# Reading a nanobody interface on a DUF192 protein, edit by edit

The target is a DUF192 domain-containing protein from Methanohalophilus. The site of interest combines several β-strands with neighbouring loops, mixing hydrophobic and charged side chains.

Target sequence: MLLKVNGKMIARDVEMADNLLKRTRGLMFRMNILQDYAMFFSINKPCRFSIHMLFVPFFLDVFFLDSNYRITQIESLRPWLGFTRAKYATRYMVEMPAGSVEKFGLEVGQKMSLENTHS

The binder is a 122-residue nanobody, numbered sequentially along its chain rather than by an antibody scheme.

Starting sequence: EVQLLESGGGEVQPGGSLRLSCAASGFTFSEYPMSWYRQAPGKQREWVSTILTDGSTYYAESVKGRFTISRDNAKNTLYLQMSSLRAEDTAVYYCAKGEYLFGVYLIPDDSWGQGTLVTVKP

Every structure and effect described here is computed, and none is measured.

At the start, binder CDR3 residues Y105, I107 and D109 make backbone hydrogen bonds to target H52, S50 and R48, much like an added strand. Binder L101 and F102 lie against target F41, while framework W47 covers target H52 and L54. Each mutant is compared with its parent, meaning the best design so far.

## Y to W at position 32, E to W at position 99, I to N at position 107

According to the prediction, this mutant binds far worse than the parent. In the parent, binder Y32 has no steady contact, E99 forms a salt bridge with target R23, and I107 pairs with the target S50 backbone. The mutant cannot be placed reliably. Losing the salt bridge may matter, but no edit can be singled out.

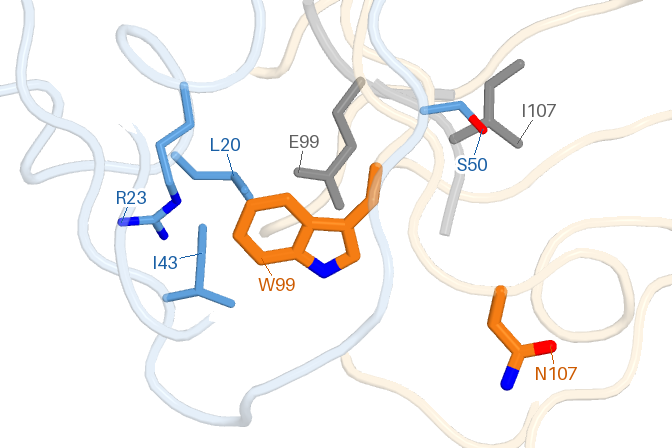
E to W at position 99 and I to N at position 107, with old side chains gray, new ones orange, and target L20, R23, I43 and S50 blue. These views use one predicted model apiece and draw its polar contacts as dashes; the discussion ignores those that don't recur across predictions.

## F to T at position 102

Set against the parent, the T102 mutant is judged about equivalent in predicted binding. This CDR3 phenylalanine contacts target M39 and F41, whereas threonine contacts F41 and M93. The ring seems dispensable here, but with no clear gain the parent stays.

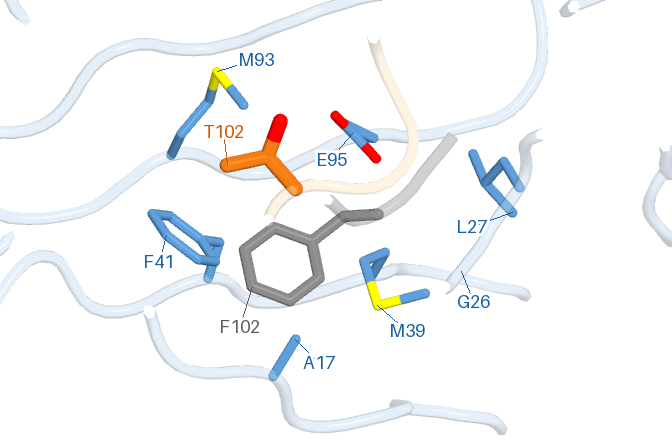
F to T at position 102, near target M39, F41 and M93.

## P to I at position 108

Introduced into this binder, I108 is a large predicted setback. The proline only grazes target R48 and F49, and the mutant has no dependable pose, so contacts do not explain the loss. A β-branched side chain may disturb the backbone pairing on either side.

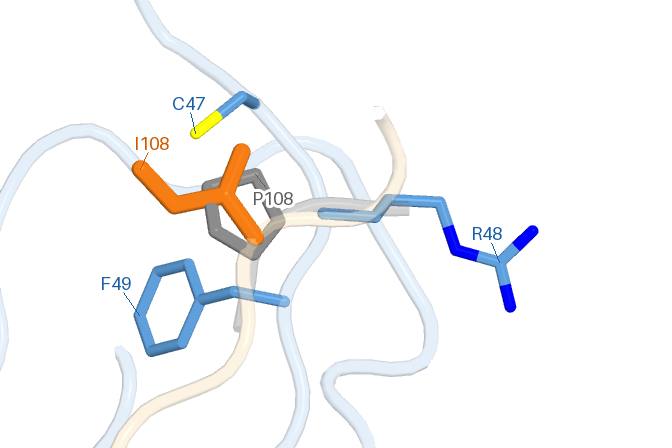
P to I at position 108, beside target C47, R48 and F49.

## Y to M at position 58, F to V at position 102, D to Y at position 109

The modelled complex is far weaker than the parent's. Before the edits, binder Y58 rests on target F55, binder F102 on target M39 and F41, and binder D109 forms a salt bridge with target R85. No trustworthy arrangement emerges afterwards. Tyrosine cannot keep that charge pair, though any of the edits could contribute.

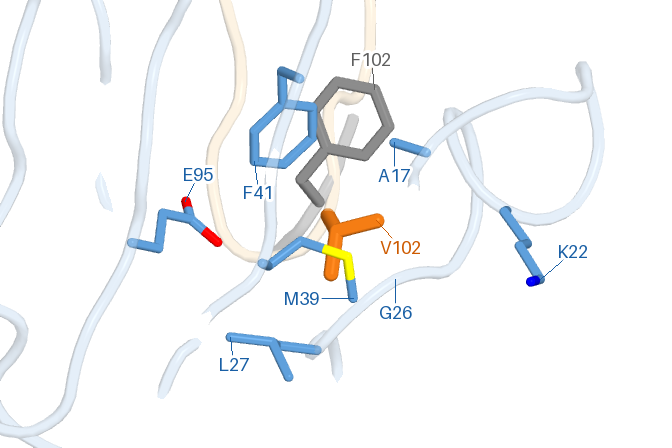
F to V at position 102, with target L27, M39 and F41.

## L to A at position 101

The prediction has the A101 mutant binding better than the parent, so it is carried forward. Leucine contacts target R23 and F41 and makes a backbone hydrogen bond to R23. Alanine keeps only F41, while binder F102 trades target F41 for E95. A smaller side chain plausibly lets CDR3 settle more comfortably.

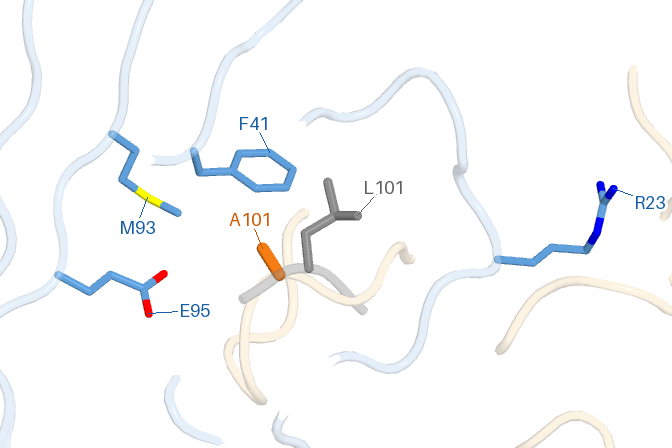
L to A at position 101, among target R23, F41, M93 and E95.

## Y to R at position 105

Compared with the parent, the R105 mutant's predicted binding is far worse. The tyrosine lies against target H52 and L54 and pairs with the H52 backbone. With arginine, the binder's placement becomes uncertain. A flexible, charged chain is probably a poor substitute for a ring on this partly hydrophobic patch.

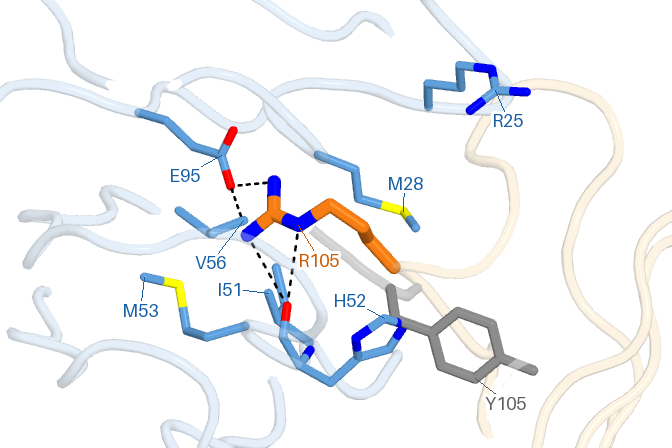
Y to R at position 105, near target M28, I51 and H52.

## E to D at position 31, A to P at position 101, I to P at position 107

Together, these edits are a severe setback for computed binding. In the parent, binder E31 brushes target R23, A101 touches target F41, and I107 hydrogen-bonds to target S50. The new contacts are unresolved. Proline lacks a backbone NH and suits strand pairing poorly, making P107 a reasonable but unproven suspect.

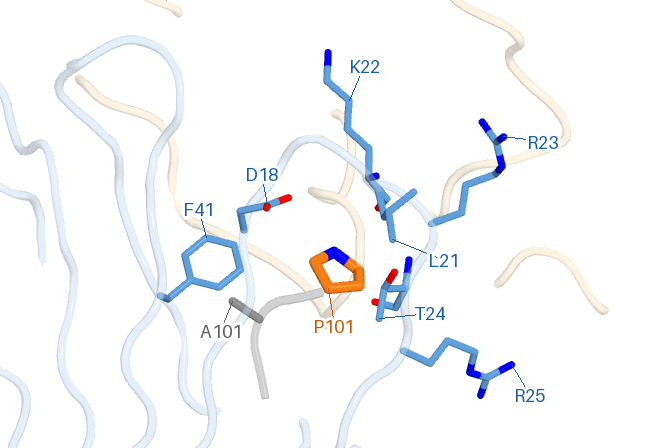
A to P at position 101, laid onto the parent's pose near target K22, R23 and F41.

## L to I at position 106

The I106 complex is expected to hold less tightly than the parent's. Leucine reaches both F49 and I51 on the target strand, but isoleucine keeps only F49. The two are isomers, so the likely issue is shape: branching nearer the backbone seems to leave target I51 out of reach.

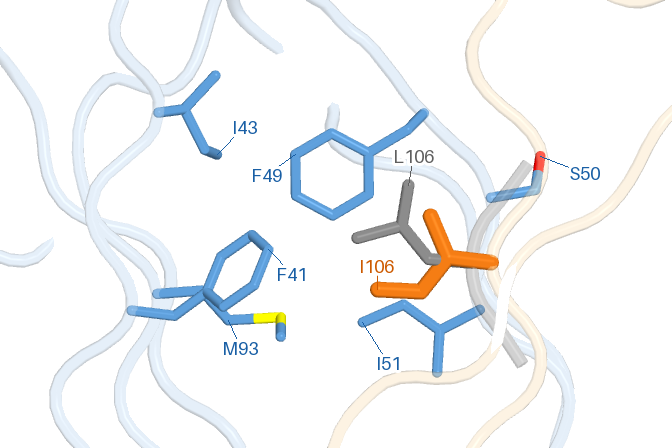
L to I at position 106, against target F49 and I51.

## G to F at position 103

According to the prediction, the F103 mutant binds better, and it becomes the parent. Glycine only skims the surface. Phenylalanine nestles among target L27, R30, I33, M39, V56, F58 and L60, and its backbone hydrogen-bonds to target E95. Filling this largely hydrophobic pocket probably drives the gain, perhaps helped by a new salt bridge from binder D54 to target R25.

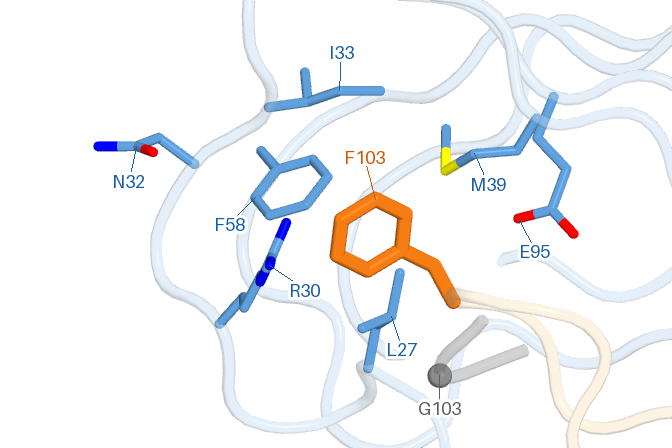
G to F at position 103, among target L27, I33, M39, F58 and E95.

## Y to I at position 100

Weighed against the parent, the I100 mutant has roughly equal predicted binding. Tyrosine covers target R25, G26 and M28, while isoleucine covers T24 and M28. Either side chain apparently offers enough nonpolar surface for this target loop. Binder Y100 is retained.

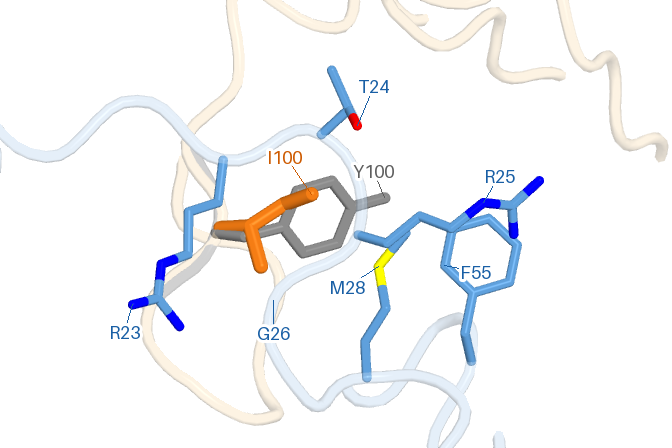
Y to I at position 100, beside target T24, R25, G26 and M28.

## S to M at position 56, F to I at position 102, D to T at position 109

In this binder, the combination is a major predicted setback. Binder S56 only brushes target R25, but F102 now has broad contacts, including target L27, M39 and F41, and D109 pairs with target R85. The mutant finds no convincing pose. Losing the acid is one candidate cause, inseparable here from the other edits.

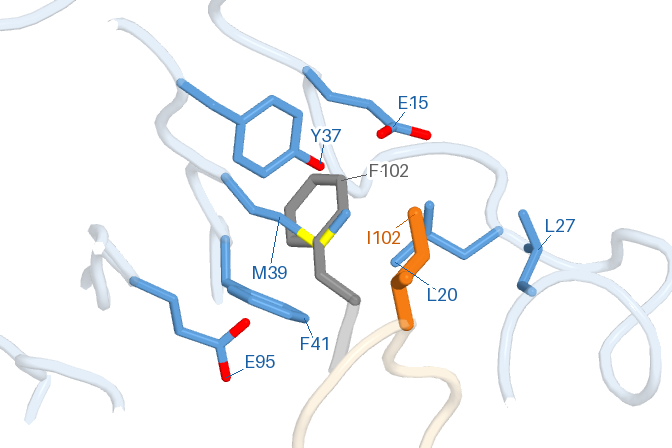
F to I at position 102, near target E15, L27, M39 and F41.

## Y to E at position 32, Y to H at position 58, F to W at position 103

This complex is computed to be much weaker than the parent's. There, binder Y32 contacts target K22, Y58 contacts target F29 and F55, and F103 fills its pocket. Tryptophan may be too large, or the tyrosines may be missed. With no reliable mutant structure, the question stays open.

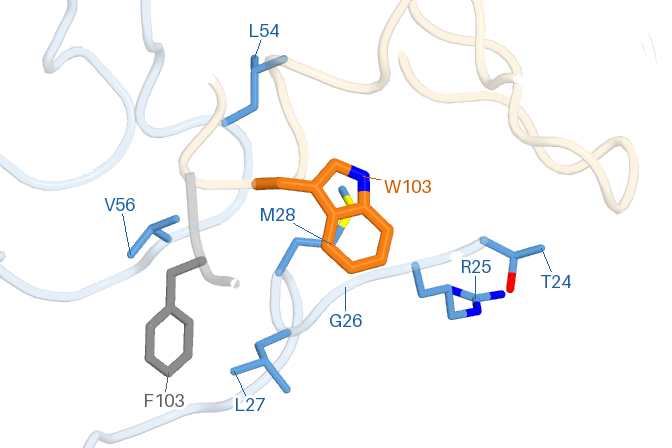
F to W at position 103, laid onto the parent's pose near target L27, M28 and V56.

## A to M at position 101

The M101 mutant is predicted to bind far worse than the parent. Methionine keeps alanine's contact with target F41 and adds M93, yet binder F102 loses its backbone hydrogen bond to target L27. Binder Y32 and Y100 also lose target K22 and G26, respectively. The extra bulk seems to push the binder off the target loop.

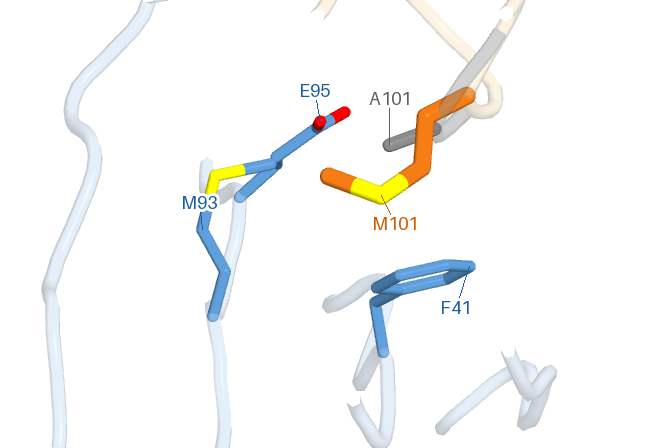
A to M at position 101, facing target F41, M93 and E95.

## D to W at position 109

Next to the parent, the W109 mutant's modelled binding is judged worse. The backbone bond to target R48 survives, but packing against R48 and the salt bridge to target R85 disappear. Binder E31 and Y32 also lose target K22. An acid appears to suit these arginines better than a large ring does.

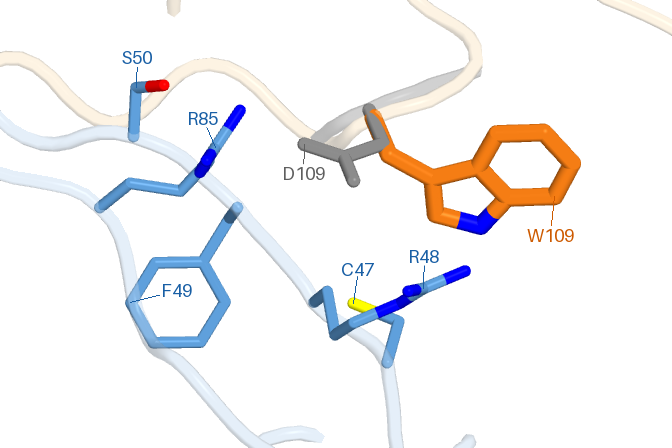
D to W at position 109, near target R48 and R85.

## Y to F at position 105

Placed in this binder, F105 is about neutral for predicted binding. It keeps the backbone bond to target H52, while its packing shifts from target H52 and L54 to M28. Given the arginine result, the ring seems to matter more than the hydroxyl. The parent keeps Y105.

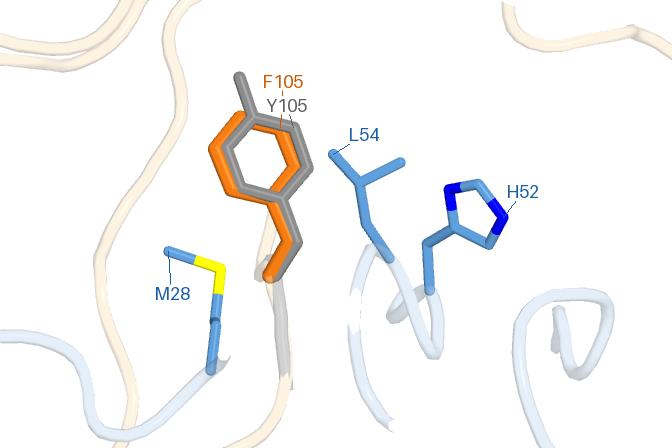
Y to F at position 105, with target M28, H52 and L54.

## T to S at position 53, F to G at position 102, P to R at position 108

The modelled complex is tighter than the parent's, and all three edits are carried forward. Binder position 53, in CDR2, stays peripheral, grazing target R23 instead of T24. Binder G102 gives up extensive packing but keeps the backbone bond to target L27, and R108 rests on target C47, which proline only brushed.

Binder F103 also gains packing with target Y37 and E95, so glycine may help its neighbour seat, although no edit is isolated. Evidently proline is not essential at 108 in this setting.

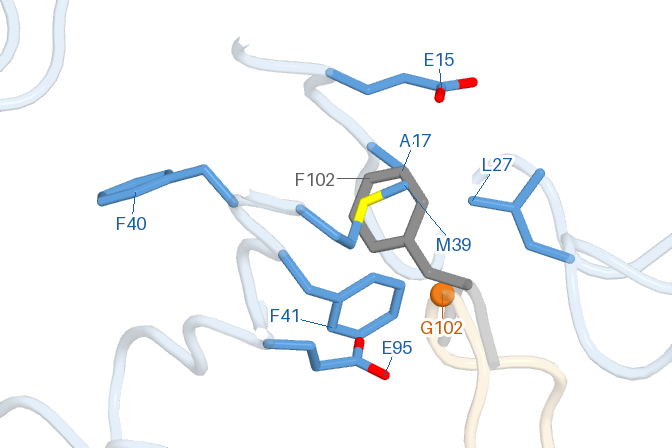
F to G at position 102, among target E15, L27, M39 and F41.

## Y to A at position 100, G to F at position 102, F to G at position 103

By the prediction, this mutant binds far worse than the parent. Binder A100 keeps target M28 but loses T24 and R25. Binder F102 lands on target A17, K22 and M39, while G103 leaves the pocket nearly empty. A ring at 102 seemingly cannot replace one at 103, though the alanine may share the blame.

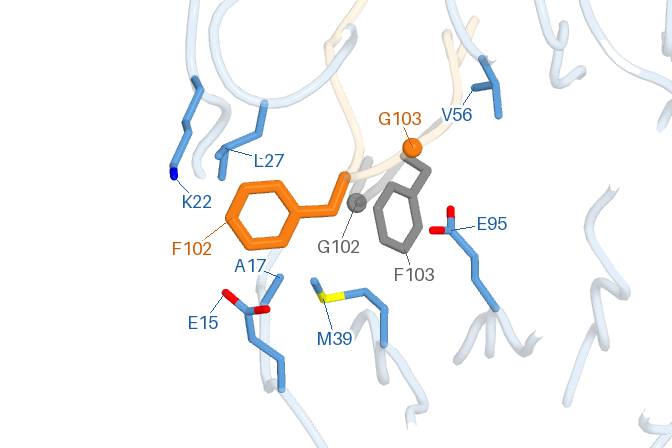
F to G at position 103 and G to F at position 102, near target A17, K22, M39 and V56.

## A to I at position 101

Assessed against the parent, the I101 mutant has worse predicted binding and is set aside. Like methionine, isoleucine adds target M93 to the F41 contact. Meanwhile binder F103 loses target Y37, and binder V104 loses its backbone hydrogen bond to target E95. Again, bulk here appears to unseat the neighbours.

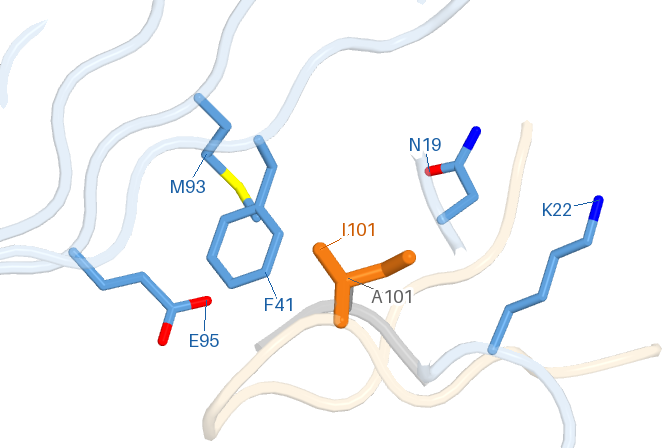
A to I at position 101, facing target F41, M93 and E95.

## What this target wants from a binder

The best design carries T to S at position 53, L to A at position 101, F to G at position 102, G to F at position 103 and P to R at position 108. It is predicted to bind far better than the start, with a confidently modelled interface.

Final sequence: EVQLLESGGGEVQPGGSLRLSCAASGFTFSEYPMSWYRQAPGKQREWVSTILSDGSTYYAESVKGRFTISRDNAKNTLYLQMSSLRAEDTAVYYCAKGEYAGFVYLIRDDSWGQGTLVTVKP

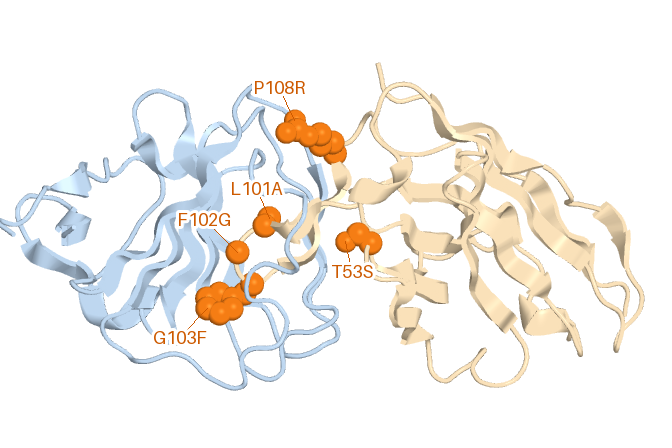
The final complex, with the target pale blue, the binder pale orange, and side chains that differ from the start as orange spheres.

The predictions favor a CDR3 that fills the hydrophobic pocket and pairs with the target strand. For the pocket, that means phenylalanine at binder position 103, against target L27, I33, F58 and L60, with a small alanine at 101. Position 102 can do without a side chain.

Along the strand, they favor backbone bonds from binder positions 105, 107 and 109, with an aromatic ring at 105, leucine at 106 to span target F49 and I51, and aspartate at 109 facing target R85. Position 100 accepts tyrosine or isoleucine. Around this core, binder W47 covers target H52 and L54, binder Y58 covers target F29 and F55, and binder E31 and D54 pair with target R23 and R25.

On the same computed evidence, avoid bulk at binder position 101, arginine at 105, isoleucine at 106 or 108, and tryptophan at 109. Proline at 101 or 107 and tryptophan at 103 also deserve caution, though they appear only alongside other edits.